# Reading a nanobody interface on a HicA toxin, one mutation at a time

The target is a HicA family toxin from the cyanobacterium Nostoc sp. UIC 10630, possibly just one domain of it. HicA toxins belong to bacterial toxin–antitoxin systems, in which a partner antitoxin keeps the toxin in check. The binder is a nanobody, a single antibody domain that grips mainly through three loops.

Structures and outcomes alike are computed here, not measured, so treat every effect below as plausible but unconfirmed.

Target sequence: MPKKIRELKSLLLQAGFSYRPGKGSHTNWYHPLLPGRVTISGKDGNDAKAYQEKDVNNALQRLKEIKNTQEEEKE

Starting binder sequence: QVQLVESGGGLVQAGASLRLSCAASGSISISNANAVGWYRQAPGKQRELVAAILIKTGLTNYADSVKGRFTISRDRAKNMVYLQMNSLKPEDTAVYYCNFQGTRGGLYDQSWGQGTQVTVSS

A model of the two together, with the target as the first chain:
Amino acid sequence: MPKKIRELKSLLLQAGFSYRPGKGSHTNWYHPLLPGRVTISGKDGNDAKAYQEKDVNNALQRLKEIKNTQEEEKE
Amino acid sequence: QVQLVESGGGLVQAGASLRLSCAASGSISISNANAVGWYRQAPGKQRELVAAILIKTGLTNYADSVKGRFTISRDRAKNMVYLQMNSLKPEDTAVYYCNFQGTRGGLYDQSWGQGTQVTVSS
Repeated sequence: MPKKIRELKSLLLQAGFSYRPGKGSHTNWYHPLLPGRVTISGKDGNDAKAYQEKDVNNALQRLKEIKNTQEEEKE
Repeated sequence: QVQLVESGGGLVQAGASLRLSCAASGSISISNANAVGWYRQAPGKQRELVAAILIKTGLTNYADSVKGRFTISRDRAKNMVYLQMNSLKPEDTAVYYCNFQGTRGGLYDQSWGQGTQVTVSS
């Protein structure tokens, strides 16, 4: 089953993103260690589209890579 | 009103070092920011992330093109952020901007400086 929009937002919050409202139903999500933003559209109860899940997963994977590299090099 | 002022840019030869500074003034303290960072923009190119540091944890991220040569740091007491740039290359030529990121009223917020020019000649 696809994730709900609210689940994607919750994953971003748990990972340290902050957000601002955009146009319409859009929200823009920012993490200081990542360039650019992740944009999510749709109501919280809706199923996420494949590209929305991909965008969120890519951002979260980038953060995991950053954290893992630094945990290996220092504590 | 928040004001960020970059300094330390200039014209240098390839292989040289520069240290950029960013002073925050007004109502901003870097201790209250979530993160600070440096971005750069070369002529005809988009602004790109160079380095960022999370204030509380010290976690950093660098662009691949500057890893091992550039170091970001902060001094909370002086309300300053630094970028040490070593082994400079002509490809590093750009306007460098410092950037503070945090929240205002629970929402994402950020501030930019005016920029400082770095020019690296071969």

Binder residues are numbered sequentially along the chain, not by an antibody scheme. The site on the target has three parts: a strand region around Ser18, Tyr19, Arg20, Pro21 and Tyr30; a greasy loop from His31 to Pro35; and a helix presenting Arg62, Ile66, Lys67 and Gln70. In the starting model, the binder's third loop lies along the strands, while its second loop covers the greasy loop and the helix.

Each variant is compared with the reference, the best design so far, and replaces it only if predicted to be better.

## The second loop over the helix

Leu59→His changes a second-loop residue whose greasy side chain rests against the target's Lys67 and Gln70. According to the prediction, this mutation makes the binder much worse at holding the target. The model finds no reliable placement for His59. A likely reason is that histidine, polar and sometimes positively charged, is a poor stand-in for leucine beside a lysine.

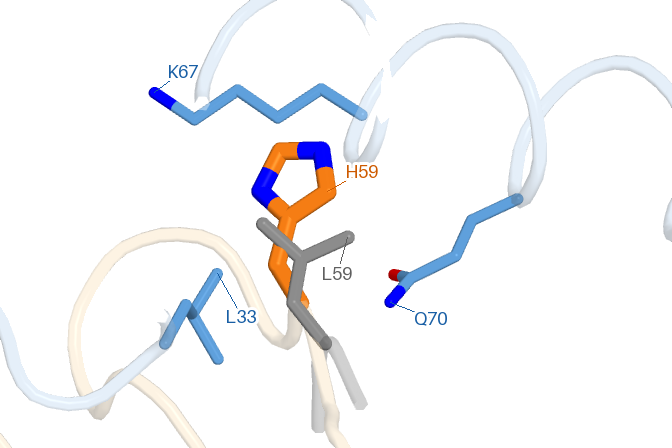
Leu59→His near the target's Leu33, Lys67 and Gln70, with the old side chain in gray, the new one in orange and target residues in blue. Each close-up shows one of several predicted models, with close polar atoms joined by dashes; the text goes by what most predictions agree on, which may be fewer bonds.

The next variant is Ile53→Phe + Asn61→Asp, also in the second loop. Ile53 only grazes the target's Leu33. Asn61 does more: its side chain hydrogen-bonds to the backbone of Leu33 and sits against Leu33 and Ile66. With both mutations, the overall complex is predicted to be far more loosely bound. Neither new residue gets a trustworthy position. Phenylalanine adds bulk and aspartate adds charge beside greasy neighbors; either could hurt, and the pair cannot say which does.

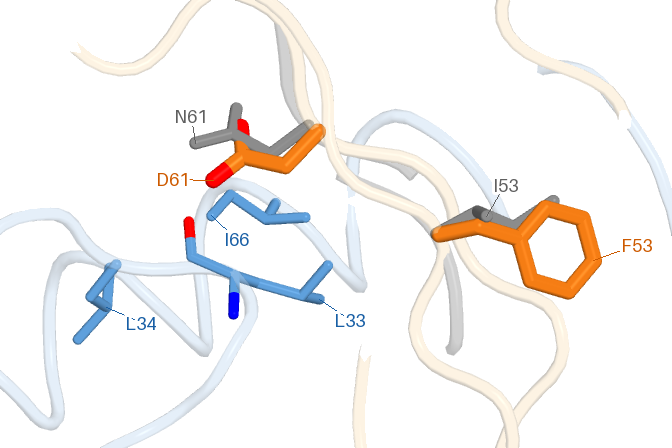
Asn61→Asp and Ile53→Phe, laid onto the earlier design's pose, near the target's Leu33, Leu34 and Ile66.

Leu59→Phe + Leu107→Met returns to position 59 and adds a change in the third loop, where Leu107 touches the target's Tyr19, Arg20 and Pro21. The predicted binding outlook is likely negative. Phe59 keeps Lys67 and Gln70 and adds Glu71, but Met107 retains only Pro21. That lost contact may contribute, though the two mutations are not separated.

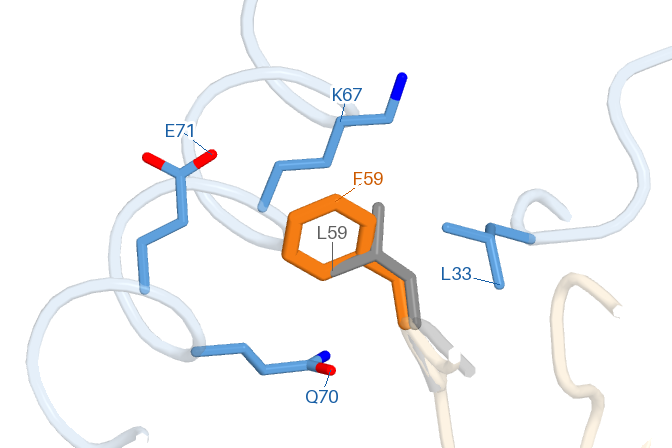
Leu59→Phe near the target's Leu33, Lys67, Gln70 and Glu71.

## The third loop along the strands

Tyr108→Leu alters a central third-loop residue. Tyr108 lies against the target's Ser18, Tyr19, Arg20 and Tyr30, and its backbone hydrogen-bonds to the backbone of Tyr19 and to Arg20. Set against the reference, this variant's predicted binding is superior, so Leu108 is carried forward in the new reference.

Leu108 keeps Ser18, Arg20, Tyr30 and the backbone bond to Tyr19. Nearby, Gly106 gains a backbone bond to Tyr19, and Gln110 a hydrogen bond to Arg20. The smaller, non-aromatic side chain probably lets the loop settle more comfortably on the strand.

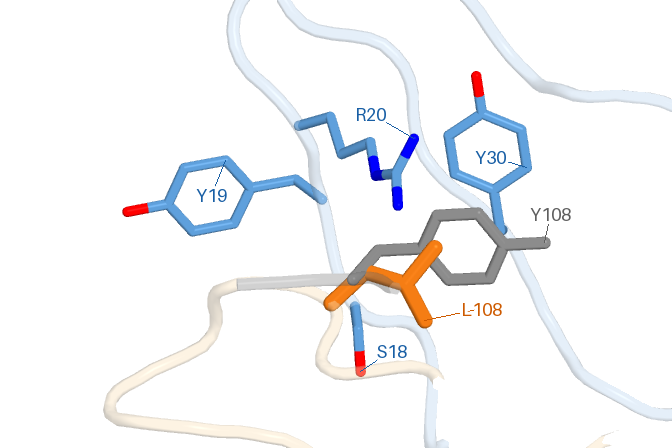
Tyr108→Leu near the target's Ser18, Tyr19, Arg20 and Tyr30.

Asn61→Met + Leu108→Trp changes both loops at once: the asparagine that bonds to Leu33's backbone, and the newly adopted leucine on the strands. According to the prediction, the pair makes the binder much worse at holding the target. Both new side chains lack a dependable placement. Methionine's side chain cannot replace asparagine's hydrogen bond, and tryptophan is far bulkier than leucine, so either could be at fault.

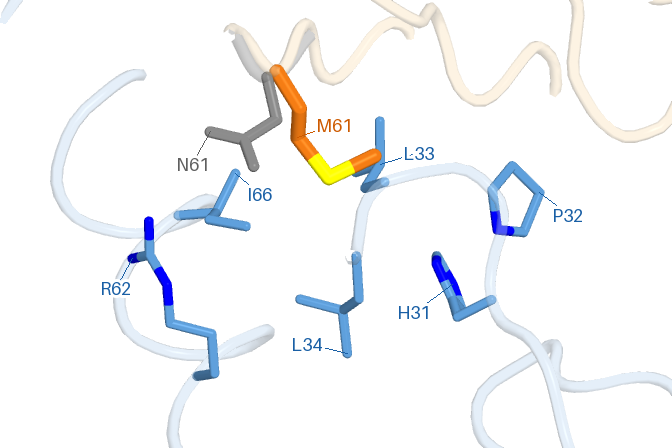
Asn61→Met, laid onto the earlier design's pose, near the target's His31, Pro32, Leu33, Leu34, Arg62 and Ile66.

Gly58→Tyr + Thr103→Asp tests two positions with slight contacts: Gly58 beside the target's Gln70, and Thr103 beside Ser18. With both mutations, the overall complex is predicted to be about as tightly bound as before. Tyr58 still makes only slight contact with Gln70, while Asp103 gains a hydrogen bond to Ser18. Elsewhere, Ala52 loses its contact with Leu33 and Gln110 its bond to Arg20. These gains and losses may simply offset each other.

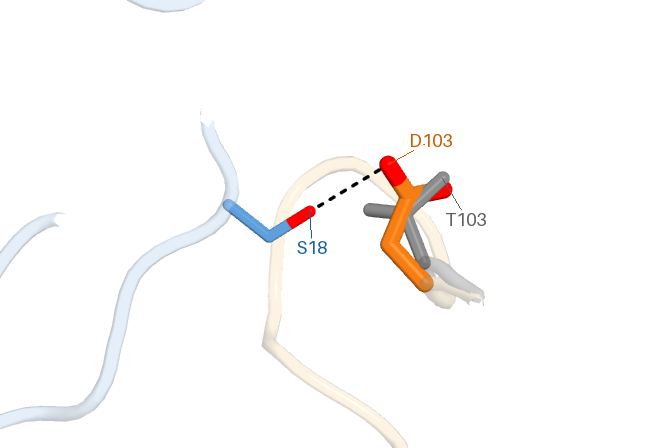
Thr103→Asp near the target's Ser18.

## The second loop again, from rim to center

Thr57→Ser trims a second-loop residue with no lasting contact with the target. The predicted binding outlook is likely neutral. Ser57 makes no lasting contact either, so a small change between two similar polar residues plausibly goes unnoticed.

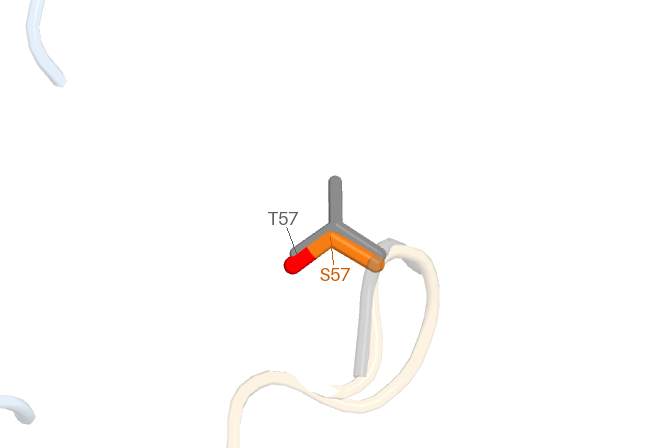
Thr57→Ser, with no target residue close enough to be drawn.

Asn61→Glu revisits the asparagine that bonds to Leu33's backbone and rests on Leu33 and Ile66, this time alone. Set against the reference, the variant's predicted binding is inferior. Glu61 still rests on both residues but no longer makes the hydrogen bond. Losing that bond, while placing a charge against greasy neighbors, is a reasonable explanation.

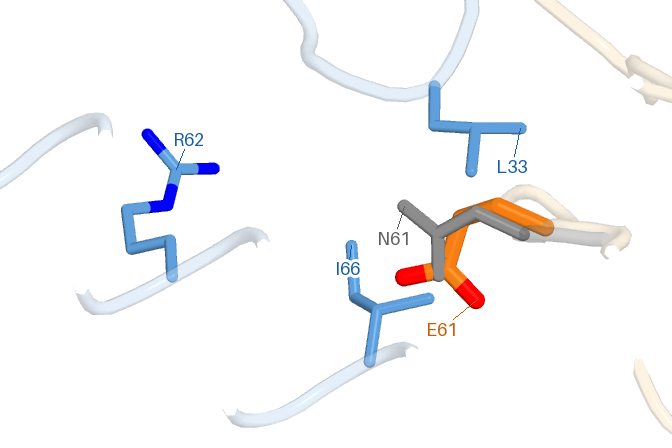
Asn61→Glu near the target's Leu33, Arg62 and Ile66.

## The third loop from Ser18 to Arg20

Leu107→Val + Leu108→Ala shrinks two neighbors. Leu107 covers the target's Tyr19 and Pro21, while Leu108 covers Ser18, Arg20 and Tyr30. According to the prediction, the pair makes the binder much worse at holding the target. Val107 loses Pro21, and Ala108 loses Tyr30 although its backbone bond to Tyr19 survives. Gln110 also loses its bond to Arg20. Less greasy surface against the strands is the likely problem, but the two shares cannot be divided.

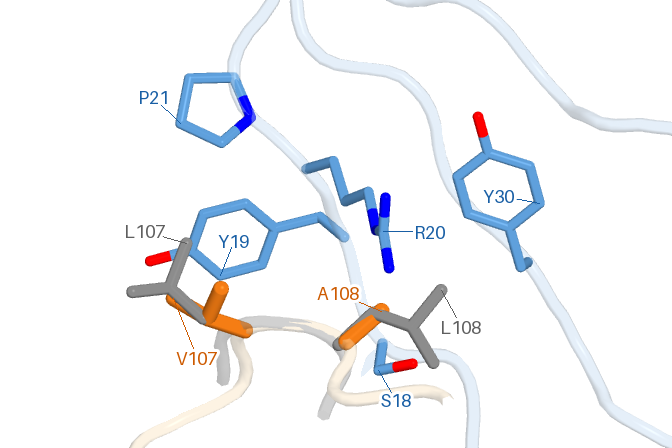
Leu108→Ala and Leu107→Val near the target's Ser18, Tyr19, Arg20, Pro21 and Tyr30.

Thr103→Ser changes the residue that brushes the target's Ser18. With this mutation, the overall complex is predicted to be about as tightly bound as before. Ser103 gains a hydrogen bond to Ser18, yet the ranking hardly moves, which suggests that this extra bond is worth little here.

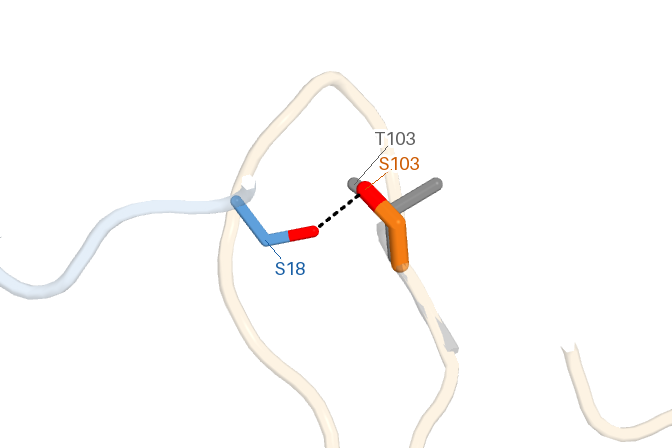
Thr103→Ser near the target's Ser18.

Gln110→Glu replaces a side chain that hydrogen-bonds to the target's Arg20 with a negatively charged one. The predicted binding outlook is likely neutral. Glu110 forms a salt bridge with Arg20, but pulling charged groups away from water has a cost, which may cancel the attraction.

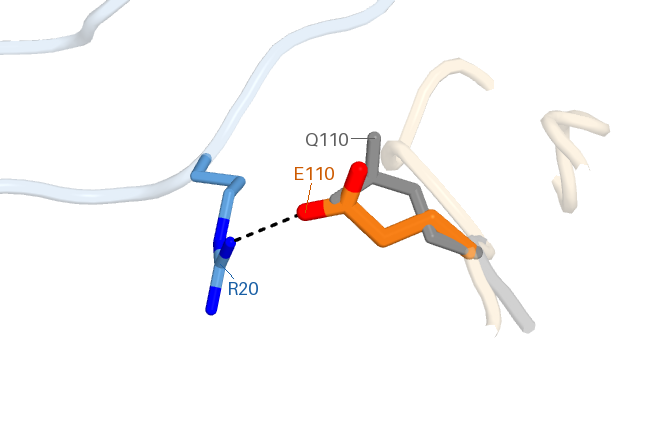
Gln110→Glu near the target's Arg20.

Gly106→Met + Gln110→Asp joins that position to Gly106, whose backbone bonds to the backbone of the target's Tyr19. Set against the reference, the variant's predicted binding is far inferior. The model cannot place either new residue with confidence. A long side chain where glycine has none may not fit, while aspartate is shorter than glutamine; the pair leaves their shares unknown.

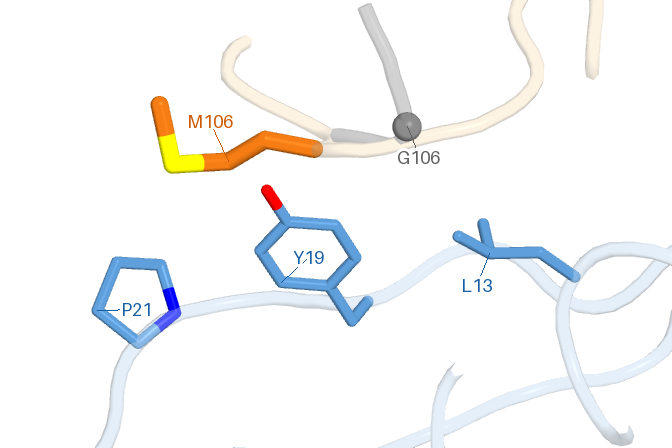
Gly106→Met near the target's Leu13, Tyr19 and Pro21.

## Around Pro32 and Tyr19

Ala52→Leu + Gln101→Leu alters two contacts with the greasy loop: Ala52, in the binder's second loop, touches the target's Leu33, and Gln101, in its third, touches Pro32. According to the prediction, the pair makes the binder much worse at holding the target. Neither leucine settles into a reliable position. Extra bulk at position 52 is one possible cause, so a greasy patch does not automatically welcome a larger greasy residue.

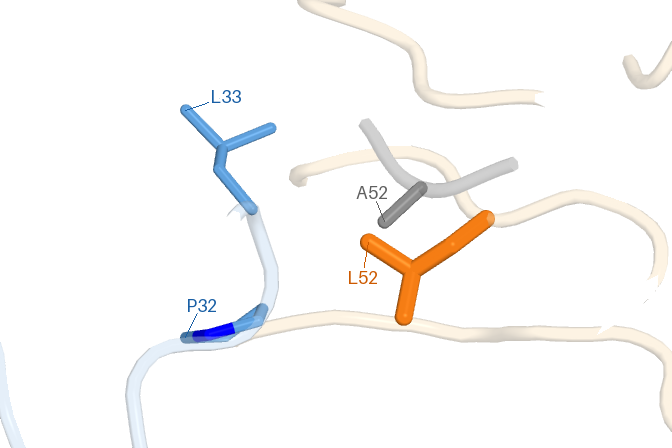
Ala52→Leu near the target's Pro32 and Leu33.

Gly106→Ser + Gln110→Met makes a gentler change at position 106 and removes the polar side chain that bonds to the target's Arg20. With both mutations, the overall complex is predicted to be more loosely bound. Ser106 keeps the backbone bond to Tyr19 and adds side-chain contact with it, but Met110 only skims Arg20. The contacts do not settle which mutation matters more.

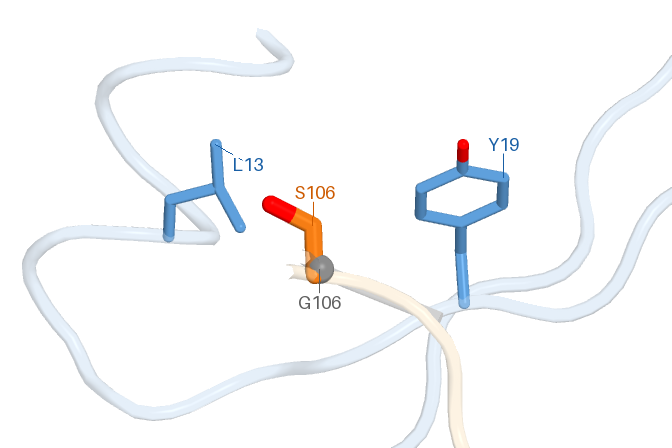
Gly106→Ser near the target's Leu13 and Tyr19.

Leu108→Phe puts an aromatic ring back at the center of the third loop, in place of the leucine on Ser18, Arg20 and Tyr30. The predicted binding outlook is likely negative. Phe108 actually touches more, adding Tyr19 and a backbone hydrogen bond to Arg20. However, Leu107 loses Pro21 and Gln110 loses its bond to Arg20. The larger ring probably disturbs its neighbors more than its own contacts repay.

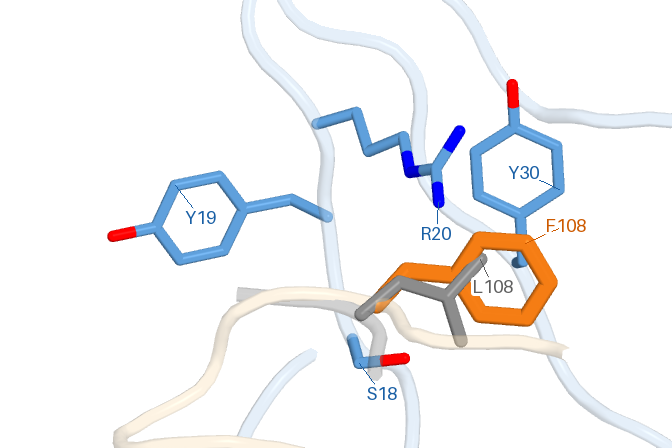
Leu108→Phe near the target's Ser18, Tyr19, Arg20 and Tyr30.

## The first loop and the helix

Ala33→Val + Leu59→Ile pairs a first-loop residue that has no lasting contact with the target and the second-loop leucine resting on the target's Lys67 and Gln70. Set against the reference, the variant's predicted binding is superior, and both mutations are carried forward.

Val33 still touches nothing on the target, and Ile59 keeps the same two partners. Thr103 gains a bond to Ser18, while Leu54 loses His31 and Gln110 loses Arg20. These contacts do not explain the gain, nor can it be assigned to either mutation.

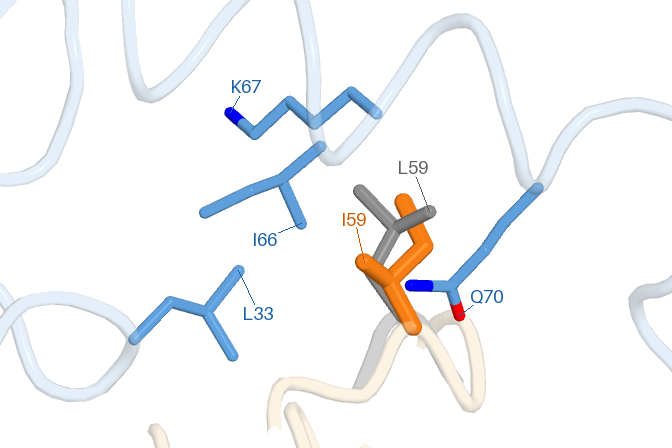
Leu59→Ile near the target's Leu33, Ile66, Lys67 and Gln70.

The best design overall therefore carries Tyr108→Leu, Ala33→Val and Leu59→Ile. It is predicted to bind far better than the starting design, with moderate confidence in the modelled interface.

Final binder sequence: QVQLVESGGGLVQAGASLRLSCAASGSISISNVNAVGWYRQAPGKQRELVAAILIKTGITNYADSVKGRFTISRDRAKNMVYLQMNSLKPEDTAVYYCNFQGTRGGLLDQSWGQGTQVTVSS

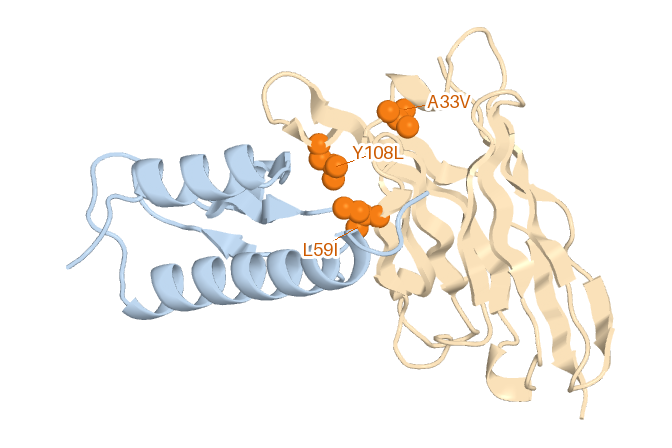
The whole final complex, with the target in pale blue, the binder in pale orange and the side chains that differ from the start as orange spheres.

## What this target wants from a binder

On the strands, the predictions favor a medium-sized, greasy, non-aromatic side chain at binder position 108. Leucine outranks tyrosine and phenylalanine in single changes; tryptophan and alanine also fare badly, though only alongside other mutations. Leucine at 107 and glycine at 106 look worth keeping, but their replacements were never tested alone.

At the greasy loop, the key residue is Asn61, which combines a side-chain hydrogen bond to Leu33's backbone with contact to Leu33 and Ile66. Glutamate alone weakens the predicted binding, and aspartate and methionine appear only in failing pairs. Ala52 and Gln101 are best left alone until their leucine versions are tested separately. Ala35, Leu49 and Leu54 add greasy contacts to this loop, but none was varied.

Over the helix, position 59 favors a greasy, branched side chain, leucine or isoleucine. Histidine is strongly disfavored, and phenylalanine is doubtful because it came with a second change.

Positions 57 and 103 look tolerant. So does 110 when glutamine becomes glutamate, though not necessarily for other residues. The broader lesson is that added contacts, even a salt bridge, do not guarantee better predicted binding. Here the predictions favor side chains that fit the surface without disturbing their neighbors.